Designing a minibinder against an ABM domain-containing protein

The target, an ABM domain-containing protein: MTINVVATIPLDPARAAEAGPALAELAAASAEDEGCLRYDVYPSASVPGTYVTIEEWRAQEDLDAHMSQPHVAKAFEVAGPLLAGEVVIHVLGAL

The starting binder, 65 residues long: SEEEALKAAIEMLELKGISDYTEYFDPFEYGNYYLFYFLYDGRLYIFFFNKETKELKFFKIAIIR

Here is the predicted structure of the unmutated complex.
């Protein structure tokens, strides 16, 4: 059974657009990670400055391996200084 | 060095009163940084140690299952 994930990345609304290219690069690189079935990043239409990921992984170990990839480190290097709150990763269950 | 960087990260956790952490992933290099991952109380702490400046910063990720 695949793993569905949603993450929220709350950035300073005044500067959030600066992170857009880095987050697009994160999505493109993450989509190529072993076991990644979906990795999309969107700005929230409702919460200024917040980006939301929509992800699907083959198994938990693939998600774990993804977290230590260089493209994830790069995303934190670029977007991390702009954080206005905590990054939250929801690992979703089945209904 | 990686050992120097790890010691700095551990000292910062201890200064914050965090002693029940688990080292989560093997440390690795990214650009001018050593990266360390610690799990504590449902949060993943990612430390970036700058090899040039010796400055240490971290980010927290809440993981909700």
């Amino acid at each position: 059974m695949t793993i569905n994930v949603v993450a929220t990345i709350p950035l300073d609304p005044a500067r959030a657009a600066e992170a857009g290219p880095a987050l697009a690069e994160l999505a493109a690189a993450s989509a190529e990670d072993e076991g990644c079935l979906r990795y999309d990043v969107y700005p929230s239409a409702s919460v200024p400055g917040t980006y939301v990921t929509i992800e699907e992984w083959r198994a938990q170990e693939d998600l774990d391996a993804h977290m230590s990839q260089p493209h994830v480190a790069k995303a934190f290097e670029v977007a991390g200084p702009l954080l206005a709150g905590e990054v939250v990763i929801h690992v979703l269950g089945a209904l | 060095s990686e050992e120097e960087a790890l010691k700095a990260a551990i000292e910062m956790l201890e200064l914050k009163g965090i002693s029940d952490y688990t080292e989560y992933f093997d440390p690795f290099e990214y650009g001018n940084y050593y990266l360390f991952y610690f799990l504590y109380d449902g949060r993943l702490y990612i430390f970036f140690f700058n090899k040039e400046t010796k400055e240490l910063k971290f980010f927290k990720i809440a993981i909700i299952r």

The site has a strand part and a helical part. In the binder's fourth strand, A62 and I64 form backbone hydrogen bonds with target V87, I89 and V91. Side chains from the binder's strands cover a helical surface that includes target P70, A73, F76 and E77, while a binder loop reaches target D64, M67 and S68. All structures and binding outcomes here are computed, and none has been measured.

Each trial places one or more swaps in the current lead, the best binder so far, which is initially the starting design. Swaps are always in the binder, and target residues are labeled as such.

1. Modeling suggests that with Y37→F + I64→E the binder roughly retains its affinity. Removing the hydroxyl from Y37, in the second strand, costs a hydrogen bond to the backbone of target M67, and the ring now rests on target S68. E64 keeps the strand pairing and adds a hydrogen bond to target H90. Loss and gain may cancel, and neither swap is kept.

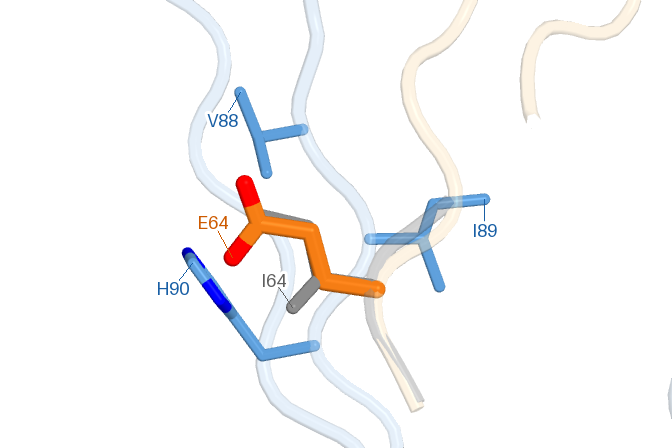
I64→E beside target V88, I89 and H90, with the old side chain gray, the new one orange and target residues blue. Each close-up shows one of several predicted models, with close polar atoms joined by dashes; a bond that most other predictions lack is treated as absent in the text.

2. The Y30→F + I64→Y variant is predicted to engage the target about as strongly as the current lead, which stays. In the first strand, F30 still covers target P70, A73, K74 and E77 but gives up the hydrogen bond to the last. Y64 reaches target H90, and binder I63 meets target I89. The ring at position 30 may matter more than its hydroxyl.

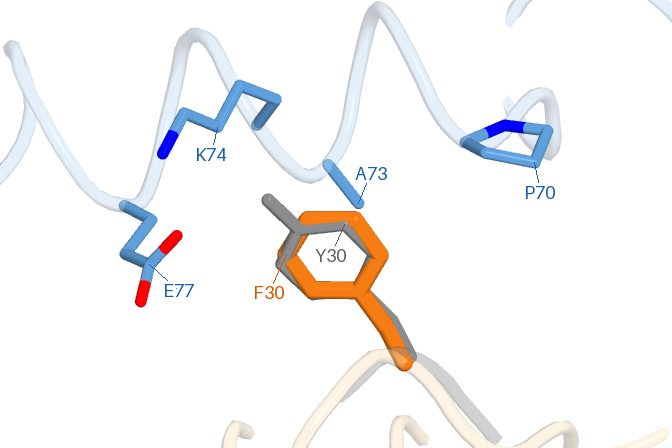
Y30→F with target P70, A73, K74 and E77.

3. Y30→E + A62→K, placed in the current lead, leaves predicted binding about where it was. Of the patch that tyrosine covered, E30 touches only target P70. K62, like alanine, lies against target E86 and V88 and holds the backbone pairing. Either both swaps matter little or they offset each other, and the pair is set aside.

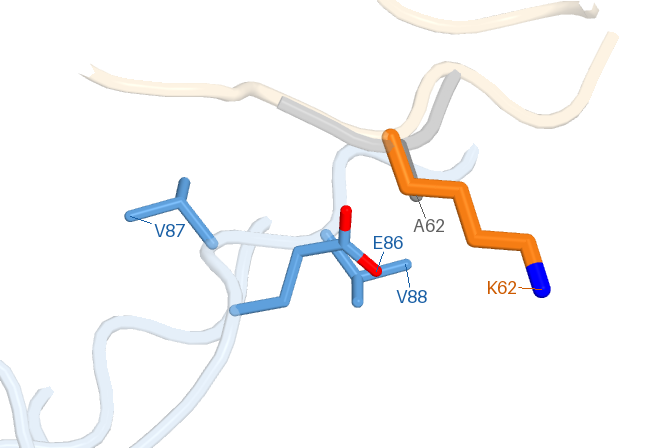
A62→K with target E86, V87 and V88.

4. Y33→E + A62→G is expected to leave the binder holding the target far less tightly, and is dropped. No reliable bound structure emerges, so any explanation is inference. Y33, in the second strand, originally lies against target E77, which could repel a glutamate, and a flexible glycine at 62 could loosen the pairing strand.

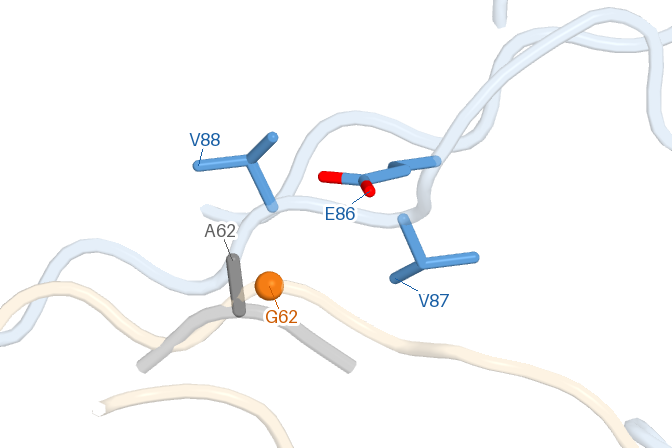
A62→G with target E86, V87 and V88.

5. F48→I: a predicted impairment, so the current lead stands. From the third strand, F48 presses on target A73 and F76. The variant cannot be placed on the target with confidence, but this lone swap suggests that being hydrophobic is not enough here. The shorter, branched isoleucine probably cannot fill the space of the flat ring.

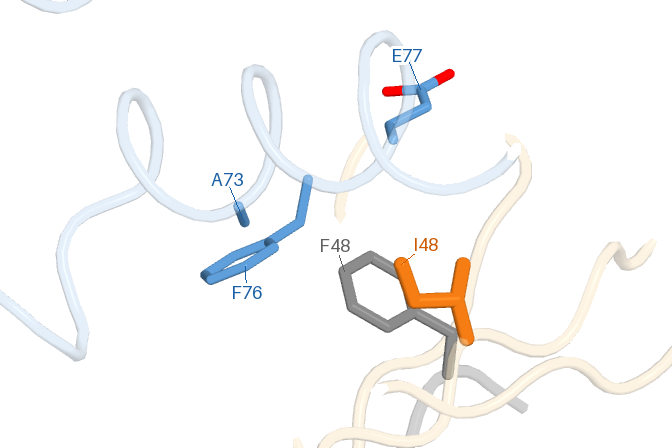
F48→I with target A73, F76 and E77.

6. Modeling suggests that with I46→W + I61→M the binder loses affinity. W46, in the third strand, extends beyond target F76 to V72 and A73, while M61, in the fourth, trades target I89 for M67. Binder F25, Y30 and A62 lose their packing against target S68, E77 and E86, respectively. Extra central bulk may unseat the surrounding interface, and the pair is discarded.

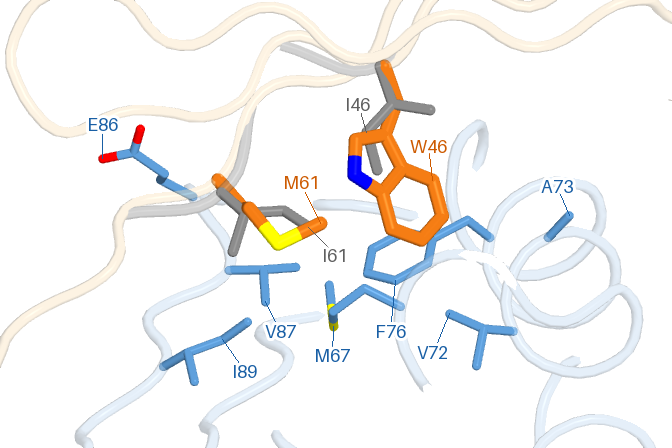
I46→W + I61→M among target M67, V72, A73, F76, V87 and I89.

7. The Y30→Q + I64→W variant is predicted to bind less strongly than the current lead and is not kept. Q30 touches target P70 and hydrogen-bonds to its backbone but leaves target A73, K74 and E77. W64 gains target H90, and binder F48 gains target E77. These additions apparently fail to replace the ring at 30, though tryptophan may carry its own cost.

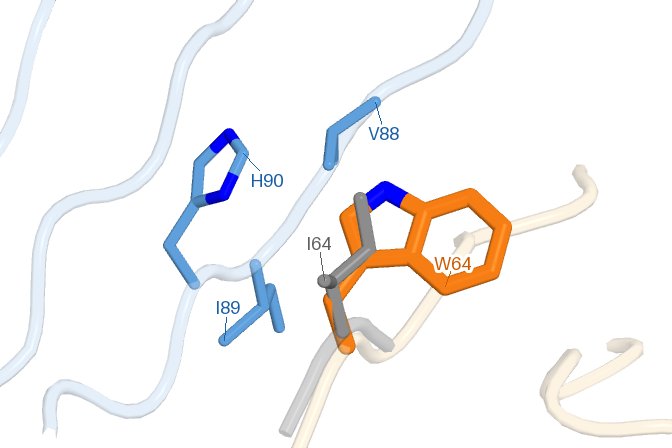
I64→W with target V88, I89 and H90.

8. Placing Y24→G + I64→L in the current lead leaves modeled binding about the same, and neither is adopted. The loop loses the hydrogen bond from Y24 to target D64, and binder F25 slips off target S68. L64 reproduces the contacts of isoleucine. The loop's hydrogen bond thus looks dispensable.

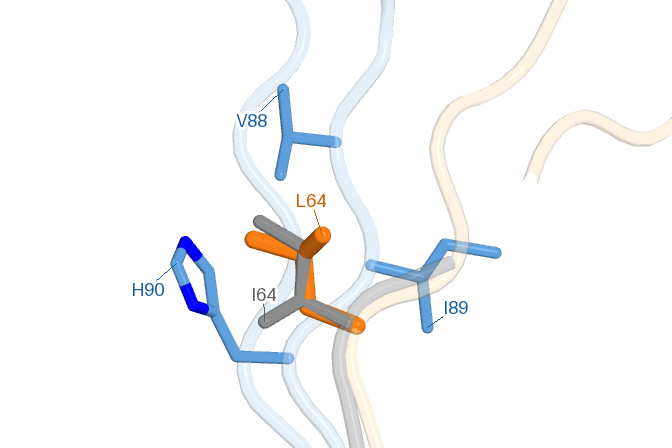
I64→L with target V88, I89 and H90.

9. F25→Q + L35→F is expected to loosen binding, so the current lead remains. F25 spans target D64, M67 and S68 from the loop, and L35, in the second strand, sits on target A73. The variant has no dependable modeled placement. Polar glutamine may forfeit useful packing, or phenylalanine may crowd the helix, but the effects cannot be separated.

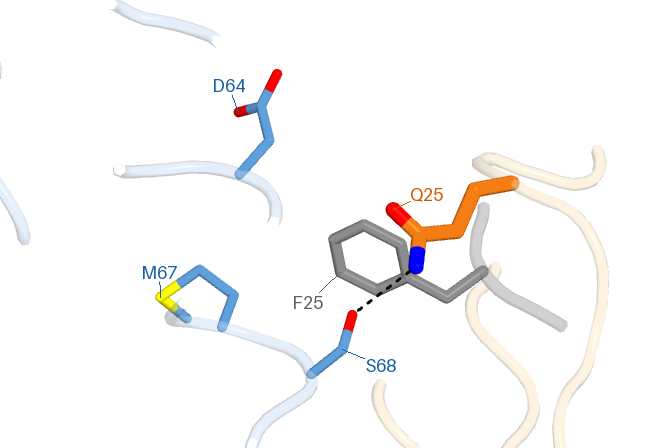
F25→Q with target D64, M67 and S68.

10. A62→K alone: a predicted improvement, and this becomes the current lead. The contacts do not explain it, since lysine keeps the same packing against target E86 and V88 and the same backbone bonds. A positive charge near target E86 may help, although no salt bridge appears from K62. In hindsight, Y30→E probably canceled this benefit in trial 3.

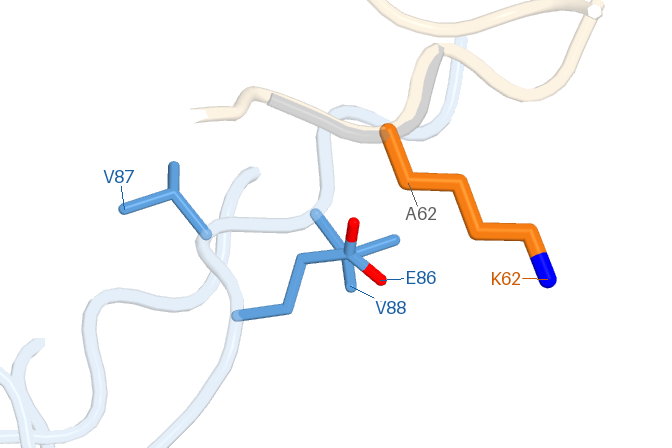
A62→K beside target E86, V87 and V88.

11. Modeling suggests that affinity is about unchanged by R43→Y + F59→Y, so neither is carried forward. In the third strand, Y43 replaces the salt bridge to target E86 with a hydrogen bond, and binder K62 loses touch with that glutamate. Y59, in the fourth strand, keeps target F76 and G80 but not P81. Tyrosine seems an adequate stand-in at both positions.

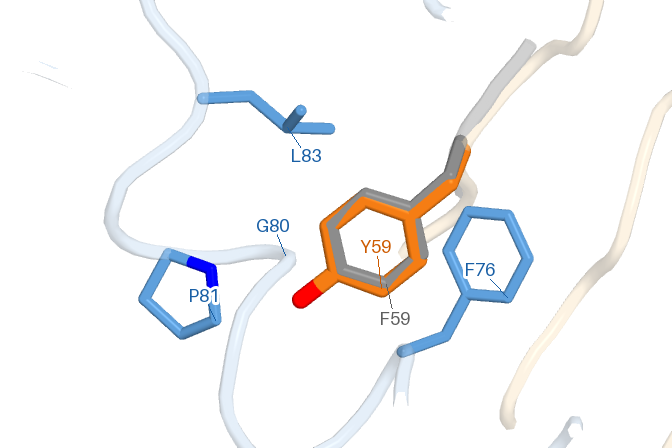
F59→Y with target F76, G80, P81 and L83.

12. The R43→P + K57→E variant is computed to bind less strongly than the current lead and is dropped. P43 loses the salt bridge to target E86, though binder K60 forms one instead and binder Y37 settles against target M67. Position 57, in the fourth strand, has no lasting target contact either way. Proline may distort its strand, or lost positive charge may disfavor this acidic site.

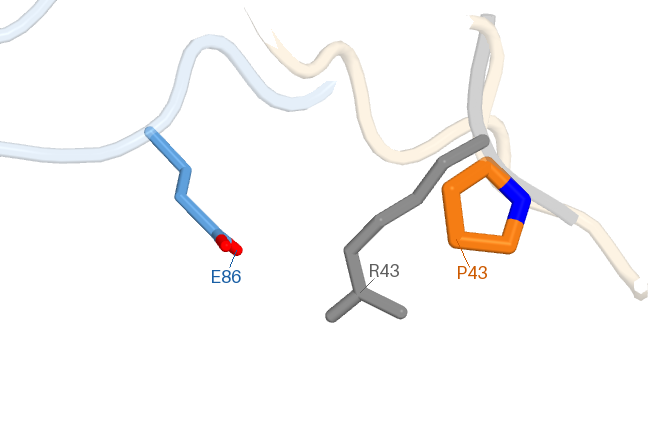
R43→P with target E86.

13. F28→L + I64→E, placed in the current lead, shifts predicted binding favorably, and both are carried forward. In the first strand, the contact at 28 moves from target S68 to P70, a nonpolar ring suited to leucine. E64 adds a hydrogen bond to target H90. I64→E brought no net gain in trial 1, but its companion and background differed, so neither swap can take sole credit.

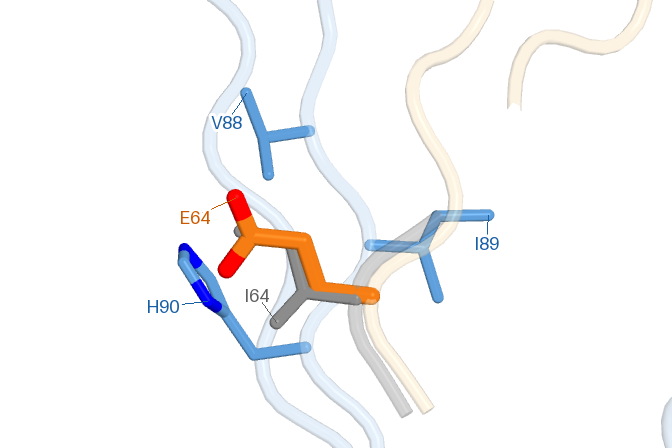
I64→E with target V88, I89 and H90.

14. Y24→V + R65→Q is expected to leave the binder bound far more tightly, and both join the current lead. Y24 only grazes target D64, and V24 makes no stable contact. At the chain's end, Q65 lies against target V91, giving up arginine's hydrogen bond to target Q60 and salt bridge to target D64. Binder L44 gains target M67, while R43 and F48 stop packing against target E86 and E77, respectively, and E64 loses its hydrogen bond to target H90. The binder may seat better overall, but these contacts do not readily explain so large a gain.

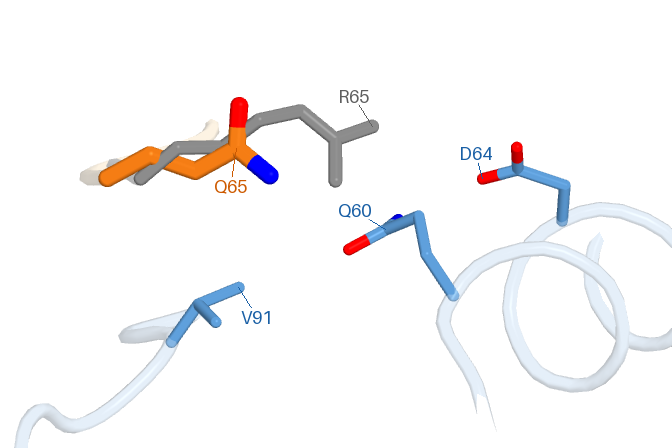
R65→Q with target Q60, D64 and V91.

15. N50→Y: a large predicted impairment, and the swap is discarded. N50, in the third strand, has no persistent target contact. Y50 hydrogen-bonds to target E77, as binder Y33 now does too, but binder Y30 loses its own bond to that residue and its packing on target A73 and K74. The new ring seems to displace a more valuable one.

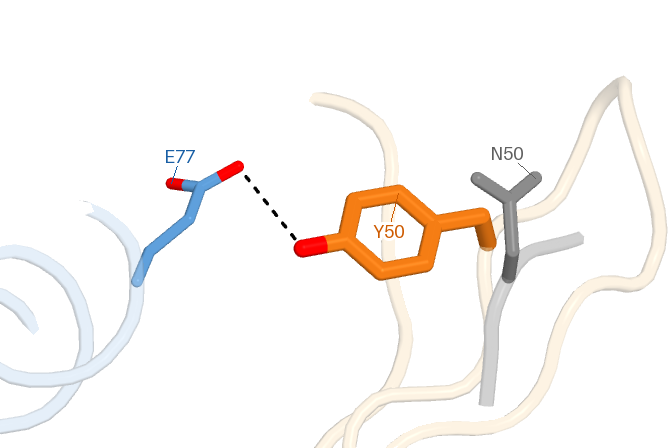
N50→Y with target E77.

16. Modeling suggests that with L15→S + I46→M the binder keeps about the same affinity, so the current lead stays. Position 15, in the first helix, makes no steady contact before or after. M46 touches target F76 as isoleucine does, while binder I63 gains target I89 and binder L44 loses target M67. Another medium-sized hydrophobic residue appears acceptable at 46.

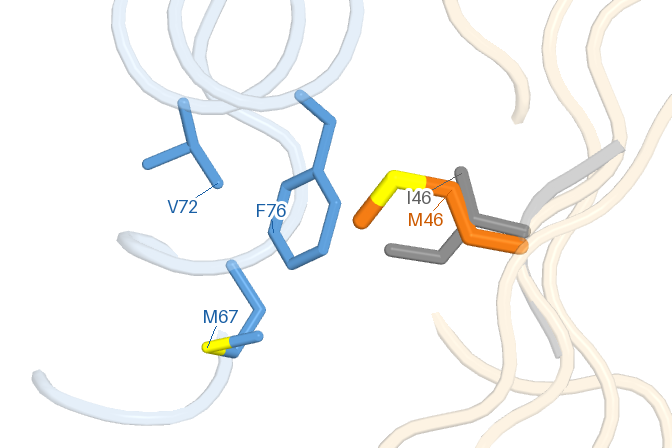
I46→M with target M67, V72 and F76.

The best design overall comes from trial 14. It carries Y24→V + F28→L + A62→K + I64→E + R65→Q, has a confidently modeled interface and is predicted to bind far better than the start.

Its sequence: SEEEALKAAIEMLELKGISDYTEVFDPLEYGNYYLFYFLYDGRLYIFFFNKETKELKFFKIKIEQ

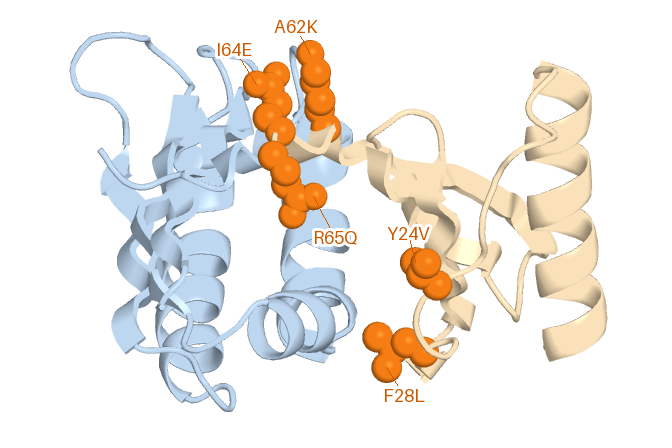
The whole final complex, with the target pale blue, the binder pale orange and side chains that differ from the start as orange spheres.

For this target, the predictions favor a binder that pairs its backbone at 62 and 64 with target V87, I89 and V91, and surrounds target F76 with hydrophobic side chains at 46, 48, 59 and 61. They favor phenylalanine over isoleucine at 48, an aromatic ring at 30 along the helix, and lysine at 62 near target E86, which binder R43 also engages. Position 64 seems tolerant, probably because its backbone does much of the work. Leucine at 28 with glutamate at 64, and valine at 24 with glutamine at 65, are favored as pairs.

The predictions argue against tyrosine at 50, whose new hydrogen bond comes at the expense of existing contacts. With less certainty, because each came with another swap, they also discourage glycine or proline in the contacting strands, glutamate at 33 facing target E77, extra bulk at 35 or 46, and loss of the ring at 25.